Side-chain swaps in a nanobody against bacterial MIF

The target is a bacterial macrophage migration inhibitory factor (MIF): MPIANCFIKDKHVSQQELQELTERWAEQVNVDIKDICLTFIPNCMQGGQQYDVLVNLYLPSLWDQDNIKQIQKSLLNILKGFFGTEASEIFIMTSIIRSGHVVEDGEIVEW

The starting nanobody, numbered sequentially along its chain, is: EVQLVESGGGVVQPGGSLRLSCVASRIIVSEYIMAWYRQTPGNQRDWLATIFPTDMIRYADSVKGRFTVSRDNAKNTVYLQMNSLRPEDTALYYCRDLYDDYWGQGTLVTVSS

Predicted complex (target, then binder):
């Protein structure tokens, strides 16, 4: 279940646009829309190196290296097109989540 | 290799309209994220609009309401309809495939009285 938290420096986004974008990403990575979450956190202040979009991407350890690369590139491209920004203004950091380190629907999830 | 060919540029008076075309080969535009940019001499390319495979469209604030993106899947072509043109719209206009990061050669639009 991919989870992406996107910190947006100064861009306007509607809930409808976010939903449509998330559906596009889910299709590109072959994931059911109910198993993917894209969160936009708007109006972020950044010190140091600046990015239009800063992303924390979380993936279960079931994902192999090729699929990780594919989902990262897919996310990069949808954000580039959505915000009209360049790859150099987008930073994606991926964390791999071990089995048993998720609570979903009140249960510890193992895979 | 992806090829993108822009056309439809020309000289137009302020307040006029032009429609640009971007014909693609080796990709299917309905399955790709396609975008329009423009560039004036000595400046970076400015993003104008993006069209997604689901027909979700995003516009830069500077052109919203004046420019419209569309596509014709049968012709594998993306369009940029430009209305109410201003002298500051004078630029070389490019289409771009965001997945493979390919650019066309550009088509020149000149807005002058």
């Amino acid at each position: 279940m991919p989870i992406a938290n996107c910190f947006i420096k100064d861009k306007h986004v509607s809930q409808q646009e976010l939903q449509e974008l998330t559906e596009r990403w889910a299709e590109q990575v072959n994931v059911d829309i109910k198993d993917i979450c894209l969160t936009f956190i708007p109006n972020c202040m950044q010190g140091g190196q600046q990015y239009d979009v800063l992303v924390n991407l979380y993936l279960p350890s079931l994902w192999d290296q090729d699929n990780i690369k594919q989902i990262q590139k897919s996310l990069l491209n949808i954000l580039k097109g959505f915000f009209g920004t360049e790859a150099s203004e987008i930073f994606i950091m991926t964390s791999i989540i071990r089995s048993g380190h998720v609570v979903e629907d009140g249960e510890i999830v193992e895979w | 290799e992806v090829q993108l060919v822009e056309s439809g540029g020309g000289v137009v008076q302020p307040g006029g309209s032009l429609r640009l075309s971007c014909v693609a080969s080796r990709i299917i535009v309905s399955e790709y994220i396609m975008a329009w940019y423009r560039q004036t001499p000595g400046n970076q390319r400015d993003w104008l609009a993006t069209i997604f495979p689901t027909d979700m469209i995003r516009y830069a604030d500077s052109v919203k309401g004046r420019f419209t993106v569309s596509r014709d899947n049968a012709k594998n072509t993306v369009y940029l309809q430009m209305n109410s043109l201003r002298p500051e719209d004078t630029a070389l206009y490019y289409c771009r495939d965001l997945y493979d990061d390919y650019w066309g050669q550009g088509t020149l639009v000149t807005v002058s009285s």

All structures and outcomes here are computed rather than measured, so every statement about binding is a prediction.

Q: Does I33Y, in CDR1, leave predicted binding unchanged?

A: No, it drops sharply. The binder's Ile33 rests against the target's Asn77 and Ile78. Tyrosine keeps Ile78 but trades Asn77 for Gln28, and the binder's Arg58 gains a hydrogen bond to the backbone of target His12. The long ring may fit less well than compact isoleucine. The starting design remains the parent, the best so far.

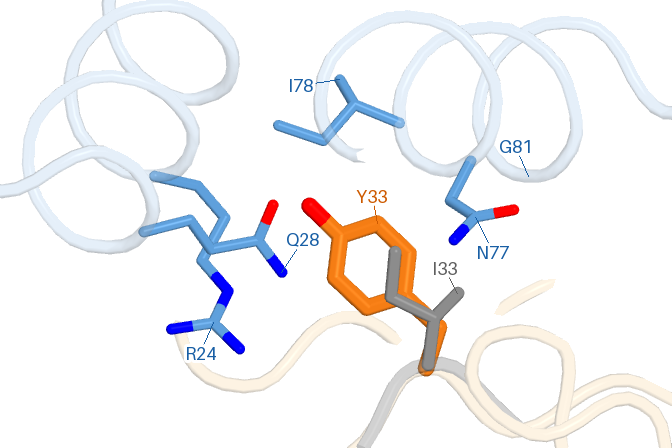
I33Y near target Gln28, Asn77 and Ile78, with the old side chain gray, the new one orange and target residues blue. Each close-up shows one of several predicted models, with close polar atoms joined by dashes; the text goes by what most predictions agree on, which may be fewer bonds.

Q: What's the verdict on L98E, in CDR3?

A: Unfavourable, with far weaker predicted binding. Leu98 lies against the target's Lys80 and hydrogen-bonds to it through the backbone. Glutamate could in principle pair with lysine, but the variant finds no reliable placement. Losing a nonpolar side chain may be the cost. Leu98 stays.

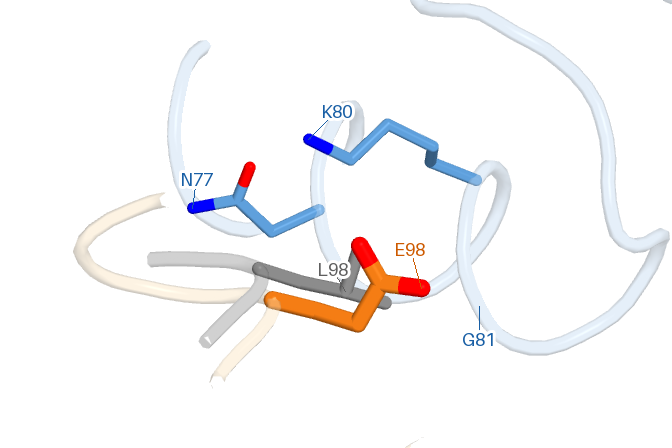
L98E beside target Asn77, Lys80 and Gly81.

Q: M56F, in CDR2, gives a better predicted binder than the parent. Agree or disagree?

A: Agree. Met56 touches the target's Glu20, Leu21 and Phe82. Phenylalanine keeps all three and adds Glu17, while the binder's Phe52 gains contact with target Arg24. A broad, rigid ring probably covers the hydrophobic Leu21 and Phe82 more fully. This variant becomes the parent.

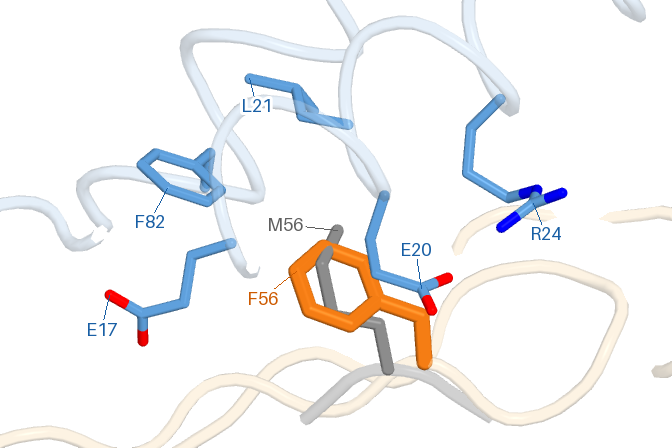
M56F among target Glu17, Glu20, Leu21 and Phe82.

Q: How would F56V change engagement with the target?

A: It greatly weakens modelled engagement. Valine touches only the target's Glu20, giving up Glu17, Leu21 and Phe82, and the binder's Phe52 loses target Arg24. Valine is hydrophobic but apparently too short to reach the nonpolar patch. Phe56 stays.

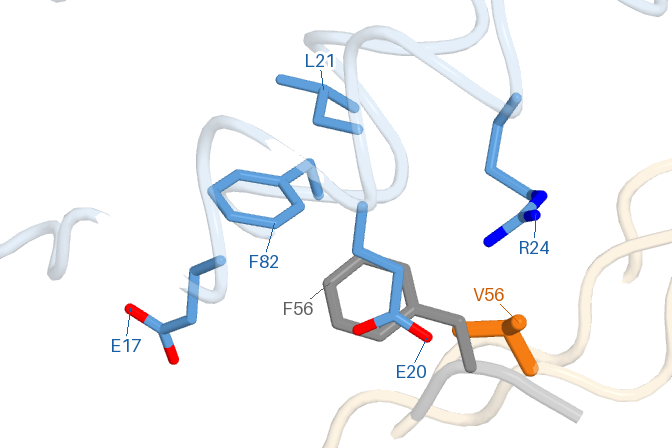
F56V near target Glu20, Leu21 and Phe82.

Q: Is predicted binding unchanged by F52M/F56E, both in CDR2?

A: No, it falls steeply, and the model cannot dock the variant with confidence. The parent's Phe52 meets the target's Leu21, Arg24, Ile78, Gly81 and Phe82. The swaps remove both neighbouring rings and put an acid near target Glu17 and Glu20. Either could hurt, and neither is kept.

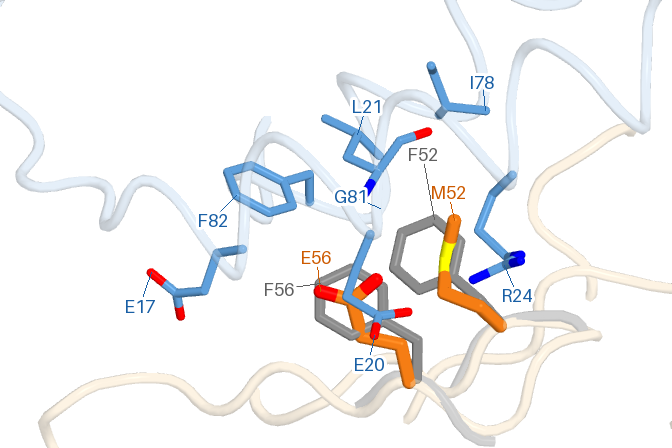
F52M/F56E overlaid on the parent's pose, near target Glu17, Glu20, Leu21 and Phe82.

Q: What's the verdict on F52N/L98F?

A: Unfavourable: predicted binding is much weaker, with no dependable pose. Small, polar asparagine seems a poor substitute for a ring against the target's Leu21, Ile78 and Phe82. In this parent Leu98 only grazes target Asn77, Lys80 and Gly81, and the effect of enlarging it cannot be separated out. The parent stands.

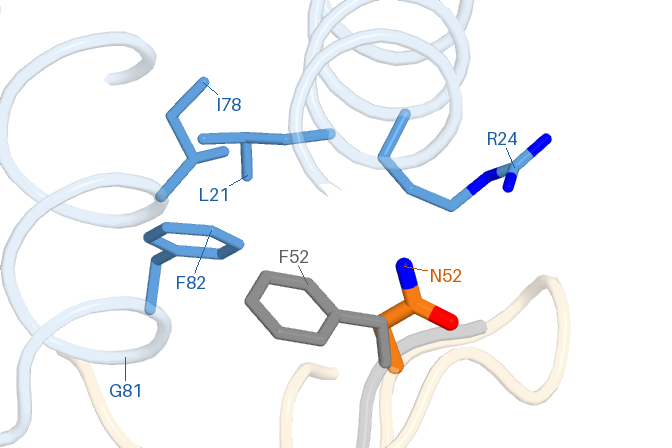
F52N overlaid on the parent's pose, near target Leu21, Ile78 and Phe82.

Q: R58Y, in CDR2, improves on the parent's predicted binding. Agree or disagree?

A: Disagree; it is far worse. Arg58 forms a salt bridge with the target's Glu17, touches Phe82 and hydrogen-bonds to its backbone. Tyrosine still touches Phe82 but exchanges those polar links for a hydrogen bond to Glu20. Meanwhile both binder rings, Phe52 and Phe56, lose target Phe82, and Phe56 also loses Leu21. The added ring seems to disturb its neighbours' packing. Arg58 stays.

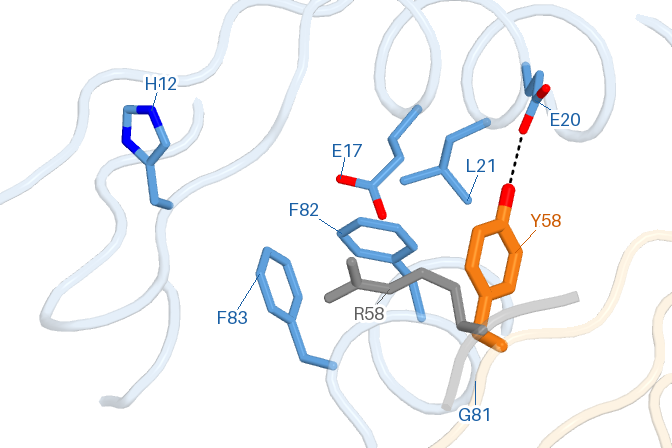
R58Y near target Glu17, Glu20 and Phe82.

Q: How would R96Y, in CDR3, affect engagement?

A: It weakens predicted engagement, though less severely than the earlier losses. Arg96 makes a salt bridge with the target's Glu86 while sitting near the like-charged Lys80. Tyrosine removes that repulsion, touching and hydrogen-bonding to Lys80, but gives up the bridge, which appears to be worth more. Arg96 stays.

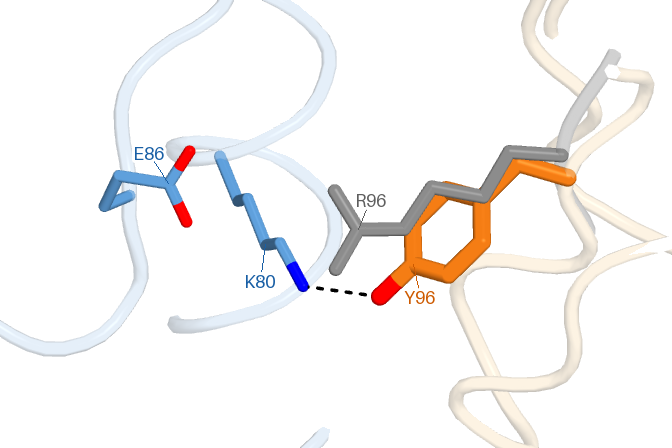
R96Y beside target Lys80 and Glu86.

Q: Does F56T leave predicted binding as it is?

A: No, it goes down a long way. Threonine hydrogen-bonds to the target's Glu20 but abandons Glu17, Leu21 and Phe82. Target Arg24 loses the binder's Phe52 and gains Pro53, and the binder's Tyr99 adds a backbone hydrogen bond to target Asn77. These gains apparently cannot replace the ring's hydrophobic cover. Phe56 stays.

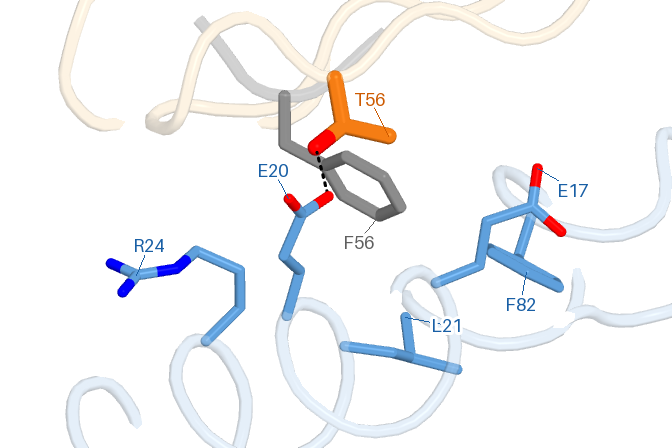
F56T near target Glu20, Leu21 and Phe82.

Q: What's the verdict on F52I?

A: Unfavourable, with a large predicted loss and no trustworthy placement. Phe52 spans target residues from Leu21 and Arg24 to Ile78, Gly81 and Phe82. Isoleucine is also nonpolar, so this lone swap suggests that the ring's size and flat shape matter. Phe52 stays.

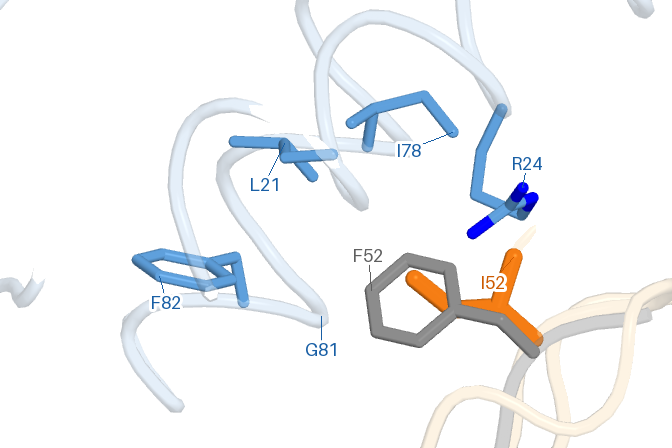
F52I among target Leu21, Arg24, Ile78 and Phe82.

Q: T50L/F56I, both in CDR2, makes a better predicted binder. Agree or disagree?

A: Disagree; it is much worse, and its position on the target is uncertain. Thr50 touches the target's Gly81 and hydrogen-bonds to its backbone, a bond leucine's side chain cannot make. Isoleucine at 56 may fall short of target Leu21 and Phe82, as valine does. The blame cannot be divided, and both swaps are dropped.

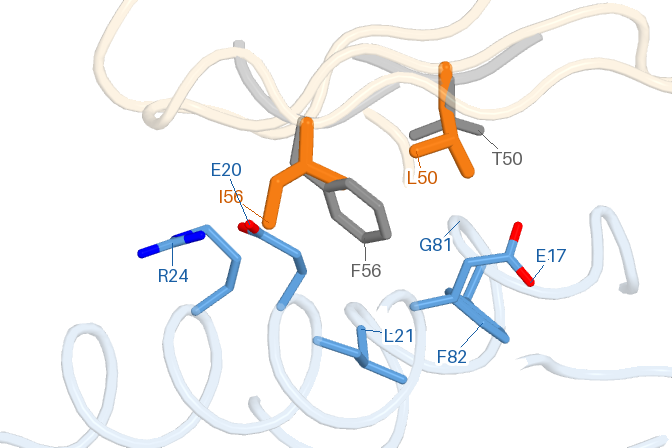
T50L/F56I overlaid on the parent's pose, near target Leu21, Gly81 and Phe82.

Q: How would F52L/L98F change engagement?

A: Predicted engagement is far weaker, and no convincing pose emerges. Leucine probably covers less of the target's Leu21, Ile78 and Phe82 than Phe52 does. Every variant lacking that ring fares badly, but Phe98, replacing a leucine that only brushes the target, may contribute too. The parent stands.

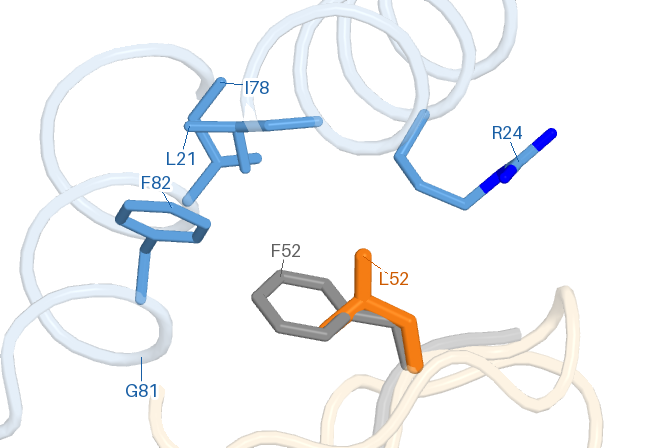
F52L overlaid on the parent's pose, near target Leu21, Ile78 and Phe82.

Q: Does Y99N, in CDR3, leave predicted binding unchanged?

A: No, it goes up. Tyr99 hydrogen-bonds to the target's Gln28 in the starting design, but in the parent it merely skims Asn77. Asn99 makes a backbone hydrogen bond to that residue. Shedding an underused ring may let the loop settle against the target's helix. This variant is the new parent.

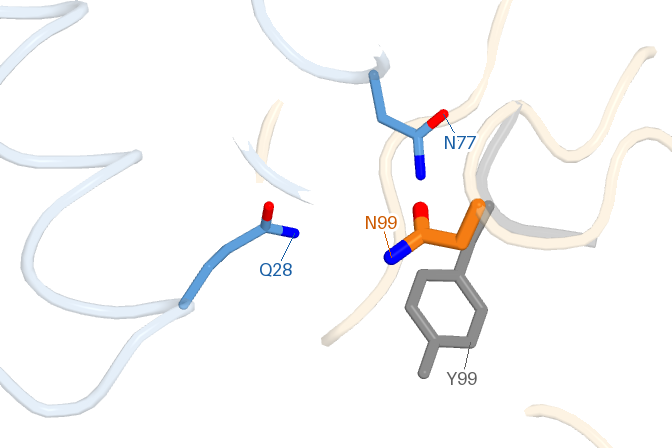
Y99N beside target Gln28 and Asn77.

Q: What's the verdict on F56R?

A: Unfavourable, with much weaker predicted binding. The parent's Phe56 now touches the target's Glu17, Glu20, Leu21, Arg24 and Phe82. Arginine keeps only Glu20, forming a salt bridge with it. The binder's Thr54 gains packing against target Arg24, but Phe52 loses both that residue and Leu21. A charge pair seems poor compensation for hydrophobic packing here. Phe56 stays.

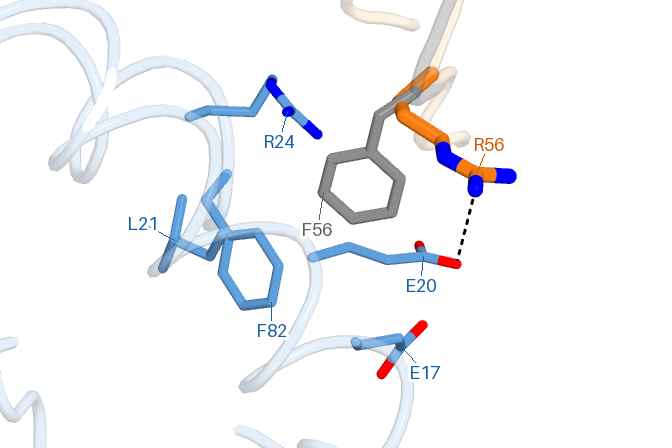
F56R near target Glu20, Leu21, Arg24 and Phe82.

Q: T54G/R58M, both in CDR2, beats the parent in predicted binding. Agree or disagree?

A: Agree. Thr54 hydrogen-bonds to the target's Arg24, whereas glycine makes no lasting contact. Met58 gives up arginine's salt bridge to target Glu17 and hydrogen bond to the Phe82 backbone, but lies against both residues. The lost bonds do not explain a gain. Perhaps slender methionine suits the hydrophobic patch's edge, or glycine eases the loop's turn; neither is tested alone. Both pass into the new parent.

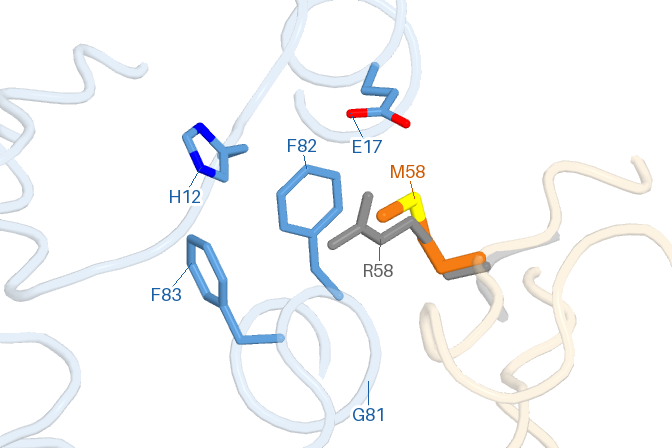
R58M near target Glu17 and Phe82.

Q: How would M58W/L98T change engagement?

A: It sharply weakens modelled engagement. Trp58 keeps the target's Glu17 and Phe82, and Thr98 keeps the backbone hydrogen bond to Lys80 while adding packing there. The binder's Arg96 gains a hydrogen bond to the backbone of target Thr85, and its Asp101 a salt bridge with Lys80. However, Phe56 loses target Glu17 and Leu21, and Pro53 loses a backbone hydrogen bond to target Arg24. As with tyrosine, a ring at 58 may unsettle CDR2, though Thr98 could share the blame. Neither swap is kept.

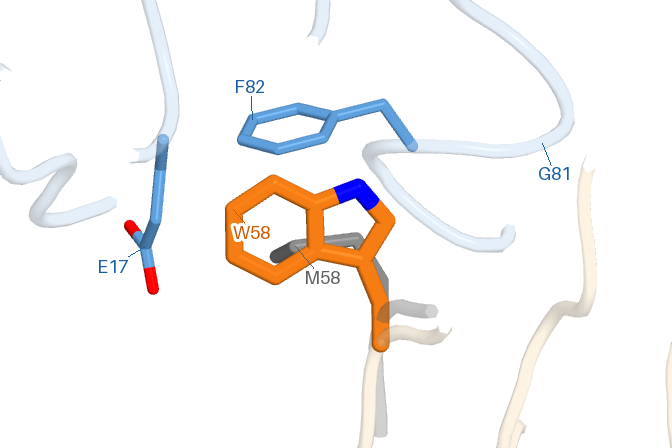
M58W near target Glu17, Gly81 and Phe82.

The best design carries T54G/M56F/R58M/Y99N. It has a confidently modelled interface and is predicted to bind far better than the start: EVQLVESGGGVVQPGGSLRLSCVASRIIVSEYIMAWYRQTPGNQRDWLATIFPGDFIMYADSVKGRFTVSRDNAKNTVYLQMNSLRPEDTALYYCRDLNDDYWGQGTLVTVSS

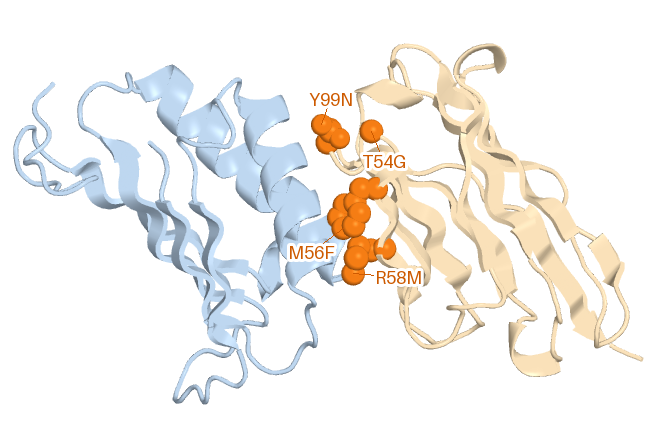
The final complex, with the target pale blue, the binder pale orange and side chains that differ from the start as orange spheres.

Against this target, the predictions favour phenylalanines at binder positions 52 and 56, covering the hydrophobic surface of Leu21, Ile78 and Phe82. Around them they favour isoleucine at 33 against target Asn77 and Ile78, arginine at 96 for target Glu86, leucine at 98 beside target Lys80, and asparagine over tyrosine at 99. Methionine at 58 is favoured together with glycine at 54. The binder's Thr50 and framework Trp47 meet target Gly81 and Gly84 respectively, though neither is tested alone. The models argue against short or charged residues at 56, losing the ring at 52, glutamate at 98, and bulky rings at 33, 58 or 96. New hydrogen bonds and salt bridges do not appear to repay lost packing on the central hydrophobic patch.